Editing a nanobody against an Rrf2 family transcriptional regulator

The target is an Rrf2 family transcriptional regulator from a bacterium of the FCB group, and the sequence may cover just one domain. The site is a mostly helical surface with adjoining loops, rich in charged side chains. Every structure and binding outcome here is computed, and nothing has been measured.

Target sequence: MILSQASKYALRATIHLARHADEPQLSRDIATSIDVPGQYLAKILQDLARHGVLTSAKGRGGGFSLSHAATDVALLSVVKAIEGKDFGEGCLVGLRECSNDDPCPLHEQWKTIRDALIKMLEQTRLSDLSPSSKLLD

Starting nanobody (VHH): QVQLVESGGGLVRPGGSLRLSCAASGSDEDFFLMGWYRQAPGKQRELVARISDSGNINYADSVKGRFTISRDNAKNAVYLQMNSLKPEDTAVYYCNAEAYGERLGIYWGQGTQVTVSS

In silico complex, binder last:
């Protein structure tokens, strides 16, 4: 899979939070709603908060919420928070960074696929996906 | 710390042109997305154009063919060439930039007025 399982869970969690933007959500409530193992989700939510995608609050009325409006958050921002800021820049086979000056054997094919994926993730906002229940079914 | 400063707005007749400029200061962050939004009185803010550091561009349908977005990564600047302006383009235009360094940062300028009137 091009996206890791952690990235898929992160996207599902942030879409859930986009749909419930009026108050913070507890990790266990998010996990139940999107059917993700609670132990995995807790780590993912902490990573998203560390990277500024989410805000976490302790105490009464606490939980996780988006740090920015769902209309402003690109899917790529969520994916980079999990995969790293250089997501989409490496060679498919993992030997070293691919470039036009030092291409790996699959450079041109991978570049085409990578560029399409990055374009899709850049141009899609969390709010574009929050009305659809099919993503959470 | 990051400040976005717009310039180039003004009053112009229908069919005229303006060039908006926006420069970021106060950070060495690389902005992966930069763009322009606009808000007319009584309306919601809407996307006009957005350009990524990889060169992907997204235009609102209402401005395609008339507006051209470009960027200068060395200056952390984004530009909007607006041709064939119409009265419906009258709005406050806001610069926007997004960076992903250690944390996600999303920044907005103060806005520059564009008025298209006879």
């Amino acid at each position: 899979m091009i996206l890791s399982q952690a990235s898929k869970y992160a996207l599902r969690a942030t879409i859930h939070l986009a749909r419930h933007a009026d108050e913070p959500q507890l990790s266990r409530d998010i996990a139940t709603s999107i059917d993700v193992p609670g132990q995995y989700l807790a780590k993912i939510l902490q990573d998203l908060a560390r990277h500024g995608v989410l805000t976490s609050a302790k105490g009464r009325g606490g939980g996780f919420s988006l740090s920015h409006a769902a209309t402003d958050v690109a899917l790529l921002s969520v994916v980079k928070a999990i995969e790293g800021k250089d997501f989409g820049e490496g060679c498919l086979v993992g030997l070293r960074e691919c470039s036009n000056d030092d291409p790996c054997p699959l450079h041109e094919q991978w570049k085409t696929i990578r560029d399409a994926l990055i374009k899709m993730l850049e141009q899609t906002r969390l709010s574009d996906l929050s009305p659809s229940s099919k993503l959470l079914d | 710390q990051v400040q976005l400063v717009e310039s180039g707005g003004g009053l112009v007749r229908p069919g005229g042109s303006l060039r908006l400029s926006c420069a970021a200061s106060g950070s060495d962050e690389d902005f992966f997305l930069m763009g322009w939004y606009r808000q007319a009185p009584g309306k919601q803010r809407e996307l006009v154009a957005r350009i990524s550091d990889s060169g992907n561009i997204n235009y609102a349908d209402s401005v395609k063919g008339r507006f051209t977005i470009s960027r200068d990564n060395a200056k952390n600047a984004v530009y909007l060439q607006m041709n064939s302006l119409k009265p419906e383009d009258t709005a406050v235009y806001y610069c926007n930039a997004e960076a992903y360094g250690e944390r996600l940062g999303i920044y907005w300028g103060q806005g520059t007025q564009v008025t298209v009137s006879s």

Numbering runs sequentially along each chain rather than by an antibody scheme. In the starting model, the binder's CDR3 lies across the target's His51, His68 and Ser77, while CDR2 sits by the target's Lys119, Glu122 and Arg125. Each step makes one edit to the binder, starting from the best design so far and compared with it.

Step 1, L104N in CDR3, is predicted to bind worse. The binder's Leu104 rests against the target's His68 and Ser77, and its backbone hydrogen-bonds to that of the target's His51. Asparagine is similar in size but polar, and the variant has no reliable placement, which suggests that this spot needs a nonpolar side chain.

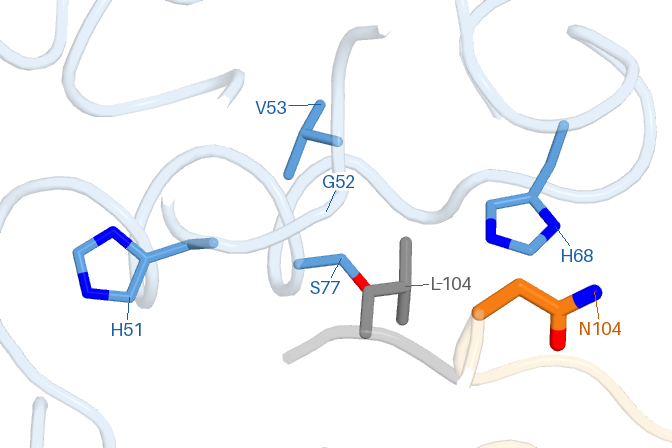
L104N overlaid on the earlier pose, with the old side chain gray, the new one orange, and target residues including His51, His68 and Ser77 blue. Here and below, any dashes link polar atoms that lie close in one sampled model; only those that persist from model to model count as bonds in the text.

Step 2 tries L104I, which is also computed to be unfavorable. Isoleucine is just as greasy as leucine, yet the binding mode becomes uncertain. It branches closer to the backbone, so it may fit less well by the target's His68 and Ser77. Leucine stays.

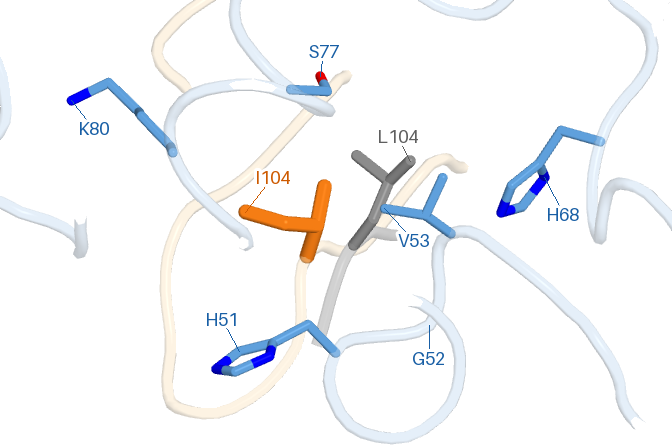
L104I with the target's His51, Val53, His68, Ser77 and Lys80.

In step 3, S52R in CDR2 makes predicted binding worse. The binder's Ser52 hydrogen-bonds to the target's Glu122. Arginine could in principle pair with that glutamate, but no dependable complex emerges, perhaps because there is too little room for it. Serine is kept.

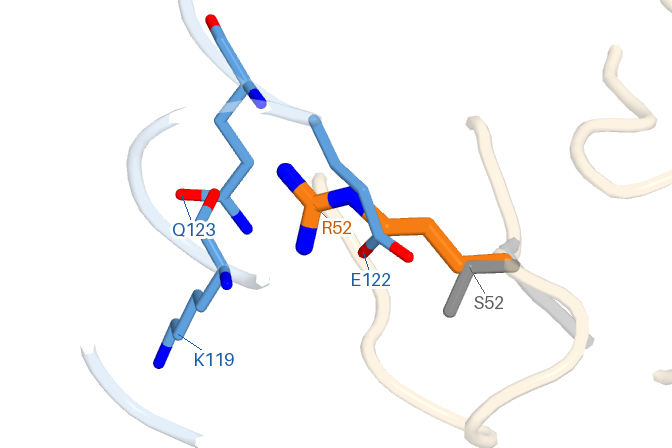
S52R overlaid on the earlier pose, with the target's Lys119, Glu122 and Gln123.

Step 4, E98D in CDR3, is computed to be unfavorable and is dropped. The binder's Glu98 forms a salt bridge with the target's Arg125. Aspartate keeps the charge but is one carbon shorter, so reach may be the problem, although the model is too uncertain to show it.

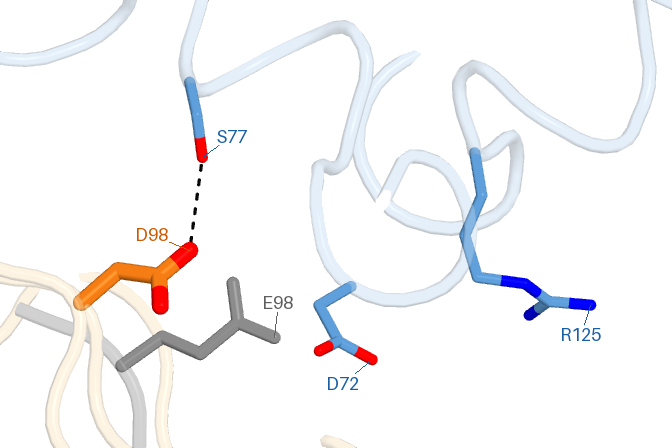
E98D with the target's Asp72, Ser77 and Arg125.

With I106S in step 5, the nanobody is predicted to bind worse. Its Ile106, late in CDR3, leans on the target's His68 and Asp72. Serine gives up most of that nonpolar bulk, a plausible reason why the variant cannot be placed with confidence.

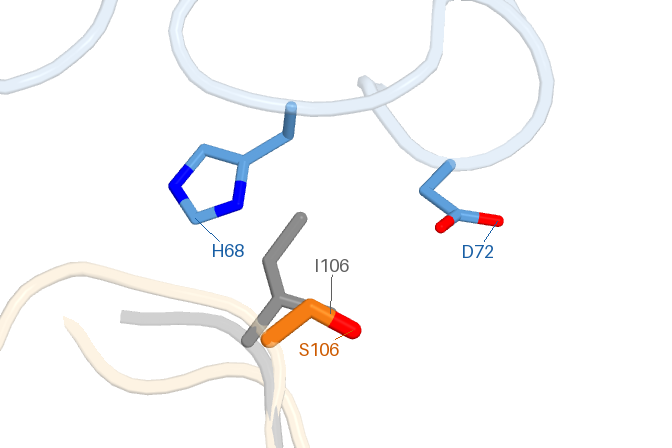
I106S overlaid on the earlier pose, with the target's His68 and Asp72.

Step 6 is E98K, and the computed effect is unfavorable. A positive side chain replaces the partner of the target's Arg125, which would be expected to turn attraction into repulsion. The new contacts cannot be trusted, but together with E98D this suggests that both charge and length matter. Glutamate remains.

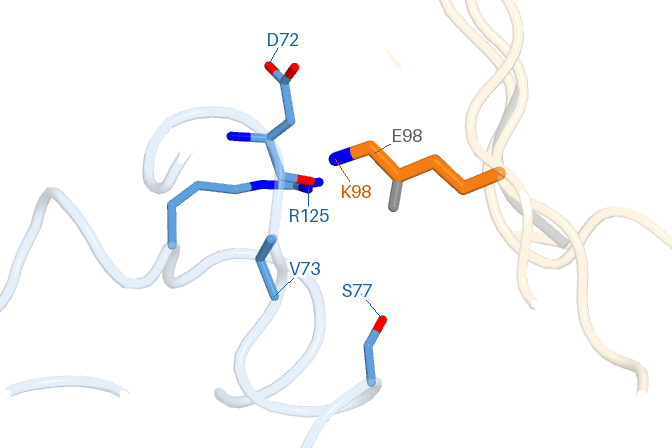
E98K overlaid on the earlier pose, with the target's Asp72, Val73, Ser77 and Arg125.

Step 7, I106T, is predicted to bind worse. Threonine branches as isoleucine does, but it is smaller and more polar, and the docking is again doubtful. Branching alone is apparently not enough beside the target's His68 and Asp72, and isoleucine stays.

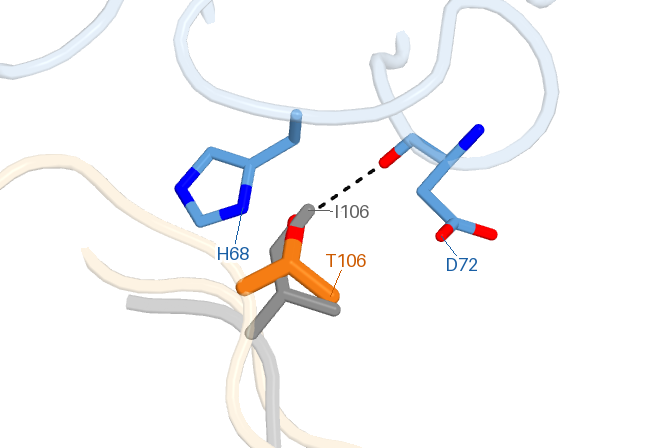
I106T with the target's His68 and Asp72.

In step 8, R103H in CDR3 is computed to be unfavorable. The binder's Arg103 hydrogen-bonds to the backbone of the target's Ala49 and Arg50 and lies along its His51 and Gly52. Histidine, shorter and mostly neutral, probably cannot do the same, and it yields no convincing pose. The starting nanobody is still the best design so far.

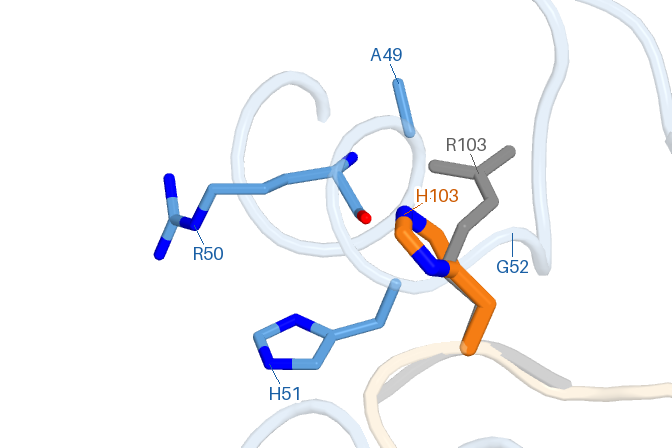
R103H with the target's Ala49, Arg50, His51 and Gly52.

Step 9, Y100F in CDR3, is predicted to bind better and is carried forward. The ring still sits against the target's His51, Ser77, Lys80 and Ala81, but without the hydroxyl it loses the hydrogen bond to the Ala81 backbone. That bond may not have repaid the cost of taking a polar group out of water. Elsewhere, the binder's Phe32 picks up the target's Lys80, while its Ser52 and Asn56 stop hydrogen-bonding to the target's Glu122, and Asn56 leaves the target's Lys119.

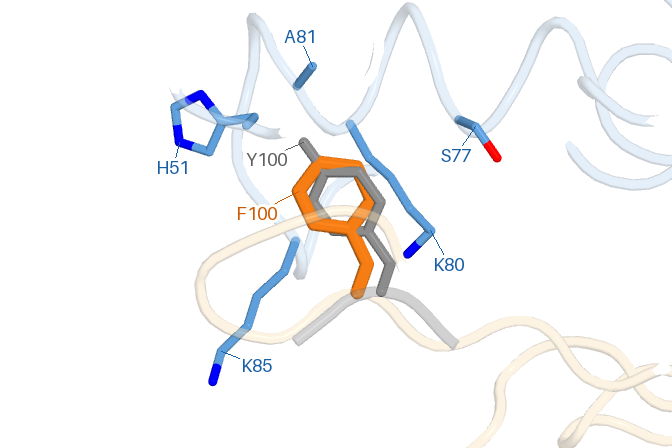
Y100F with the target's His51, Ser77, Lys80, Ala81 and Lys85.

Step 10, R50N in CDR2, leaves predicted binding about the same and is not kept. The binder's Arg50 presses against the target's Arg125 despite their shared charge, whereas asparagine only grazes it. Relief from repulsion may be offset by lost contact. At the target's Glu122, the binder's Asn56 regains its hydrogen bond and its Leu33 loses touch.

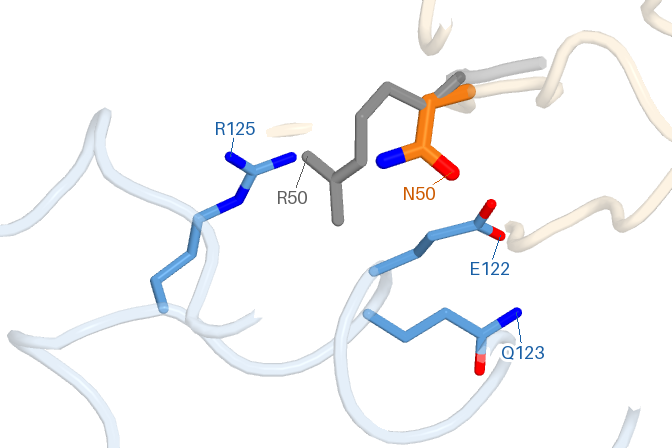
R50N with the target's Glu122, Gln123 and Arg125.

For step 11 the edit is L104Q, and the design is predicted to bind far worse. No credible arrangement replaces leucine's fit against the target's His68 and Ser77. Asparagine, isoleucine and glutamine all fall short, so the position seems to need leucine's shape as well as its nonpolar character.

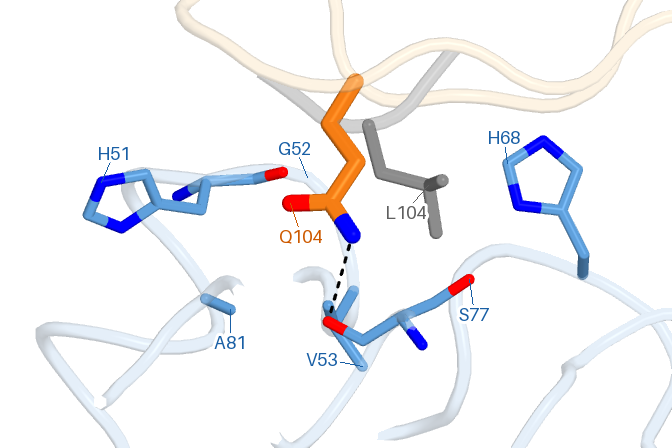
L104Q with the target's His51, Val53, His68, Ser77 and Ala81.

Step 12, E102D in CDR3, is computed to be strongly favorable and joins Y100F in the best design so far. Glutamate and aspartate alike only brush the target's Arg50 and His51, so the local contacts do not explain the gain. In CDR2, Ser52 and Asn56 recover their hydrogen bonds to the target's Glu122, and Asn56 returns to the target's Lys119. The shorter side chain might help CDR3 settle, but that is a guess.

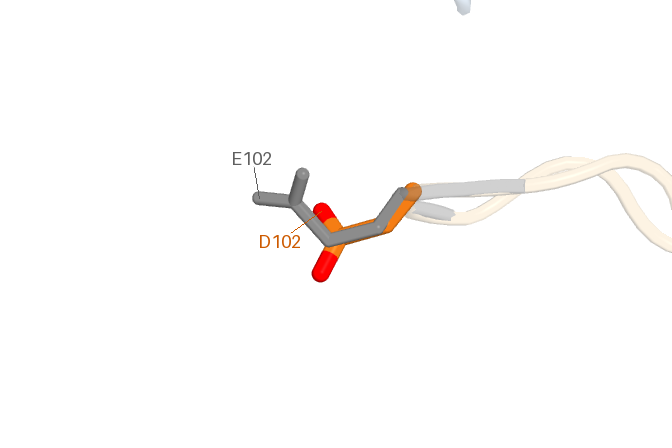
E102D, with no target residue close enough to be drawn.

In step 13, F100E is predicted to bind far worse and is discarded. The binder's Phe100 now nestles among the target's His51, Ser77, Lys80, Ala81 and Lys85. The lysines might seem to invite an acid, but glutamate leaves the pose unresolved. Since tyrosine and phenylalanine both fit, this patch probably favors a broad ring over an opposite charge.

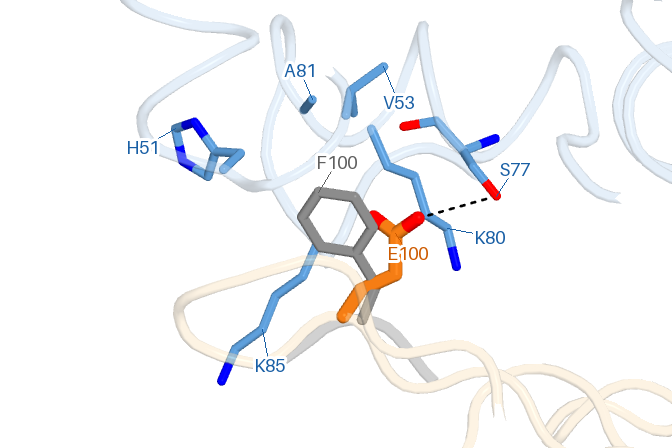
F100E with the target's His51, Ser77, Lys80, Ala81 and Lys85.

Step 14, I57T in CDR2, is computed to be roughly neutral, so isoleucine stays. Either residue hydrogen-bonds to the target's Gln123 through its backbone, which may be why the swap matters little. The binder's Ser52 and Asn56 lose their hydrogen bonds to the target's Glu122 at no clear cost, suggesting that those bonds alone do not account for step 12.

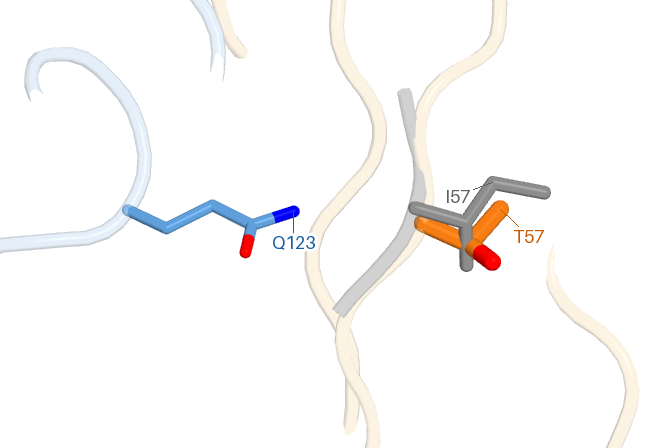
I57T with the target's Gln123.

Step 15, S54R in CDR2, is predicted to bind better and is kept. Serine hardly reaches the target's Glu122. Arginine extends to form a salt bridge with the target's Asp115, hydrogen-bond to its Gly88 backbone and lie against its Ile118, which apparently outweighs the like charge of the target's Arg114 nearby. The binder's Phe32 also gains contact with the target's Ala74, its Ser52 settles against the target's Glu122, and its Glu98 hydrogen-bonds to the Ala74 backbone.

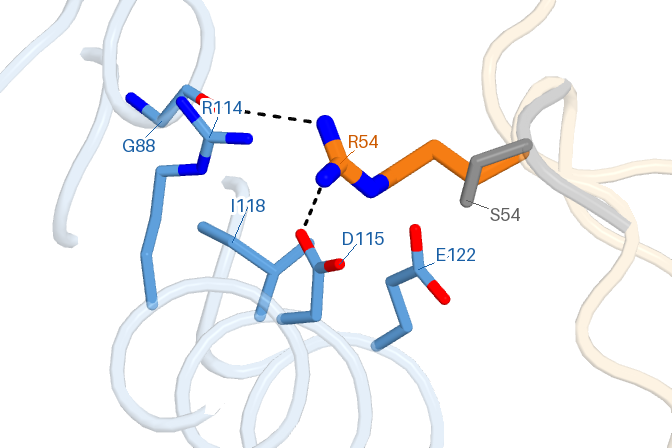
S54R with the target's Gly88, Arg114, Asp115, Ile118 and Glu122.

The best design overall is S54R/Y100F/E102D. It is predicted to bind far better than the start, and its interface is modelled with confidence.

Final sequence: QVQLVESGGGLVRPGGSLRLSCAASGSDEDFFLMGWYRQAPGKQRELVARISDRGNINYADSVKGRFTISRDNAKNAVYLQMNSLKPEDTAVYYCNAEAFGDRLGIYWGQGTQVTVSS

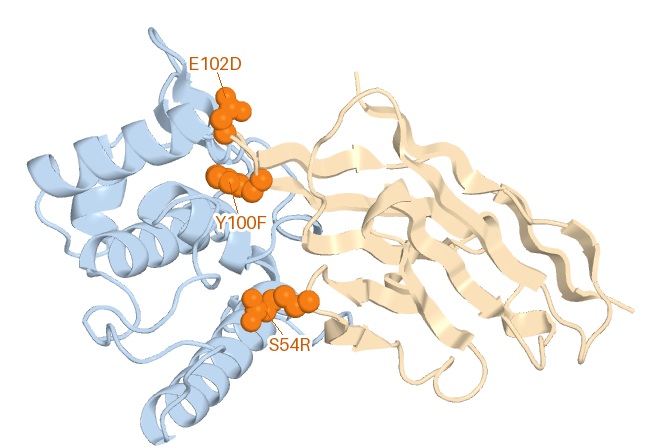
The whole final complex, with the target pale blue, the binder pale orange and the side chains that differ from the start as orange spheres.

Against this target, the predictions favor a binder anchored by CDR3. That means phenylalanine at 100 for the patch around the target's Lys80 and Ala81, leucine at 104 and isoleucine at 106 beside its His68, glutamate at 98 to reach its Arg125, and arginine at 103 for the backbone of its Arg50. Aspartate is strongly preferred to glutamate at binder position 102, for reasons the contacts leave open. In CDR2, the predictions favor a small serine at 52 and an arginine at 54 that reaches the target's Asp115, while positions 50 and 57 tolerate the edits tried. They argue against polar or differently branched replacements for the binder's Leu104, small polar residues at 106, an acid at 100, a shorter or positive side chain at 98, histidine at 103 and arginine at 52.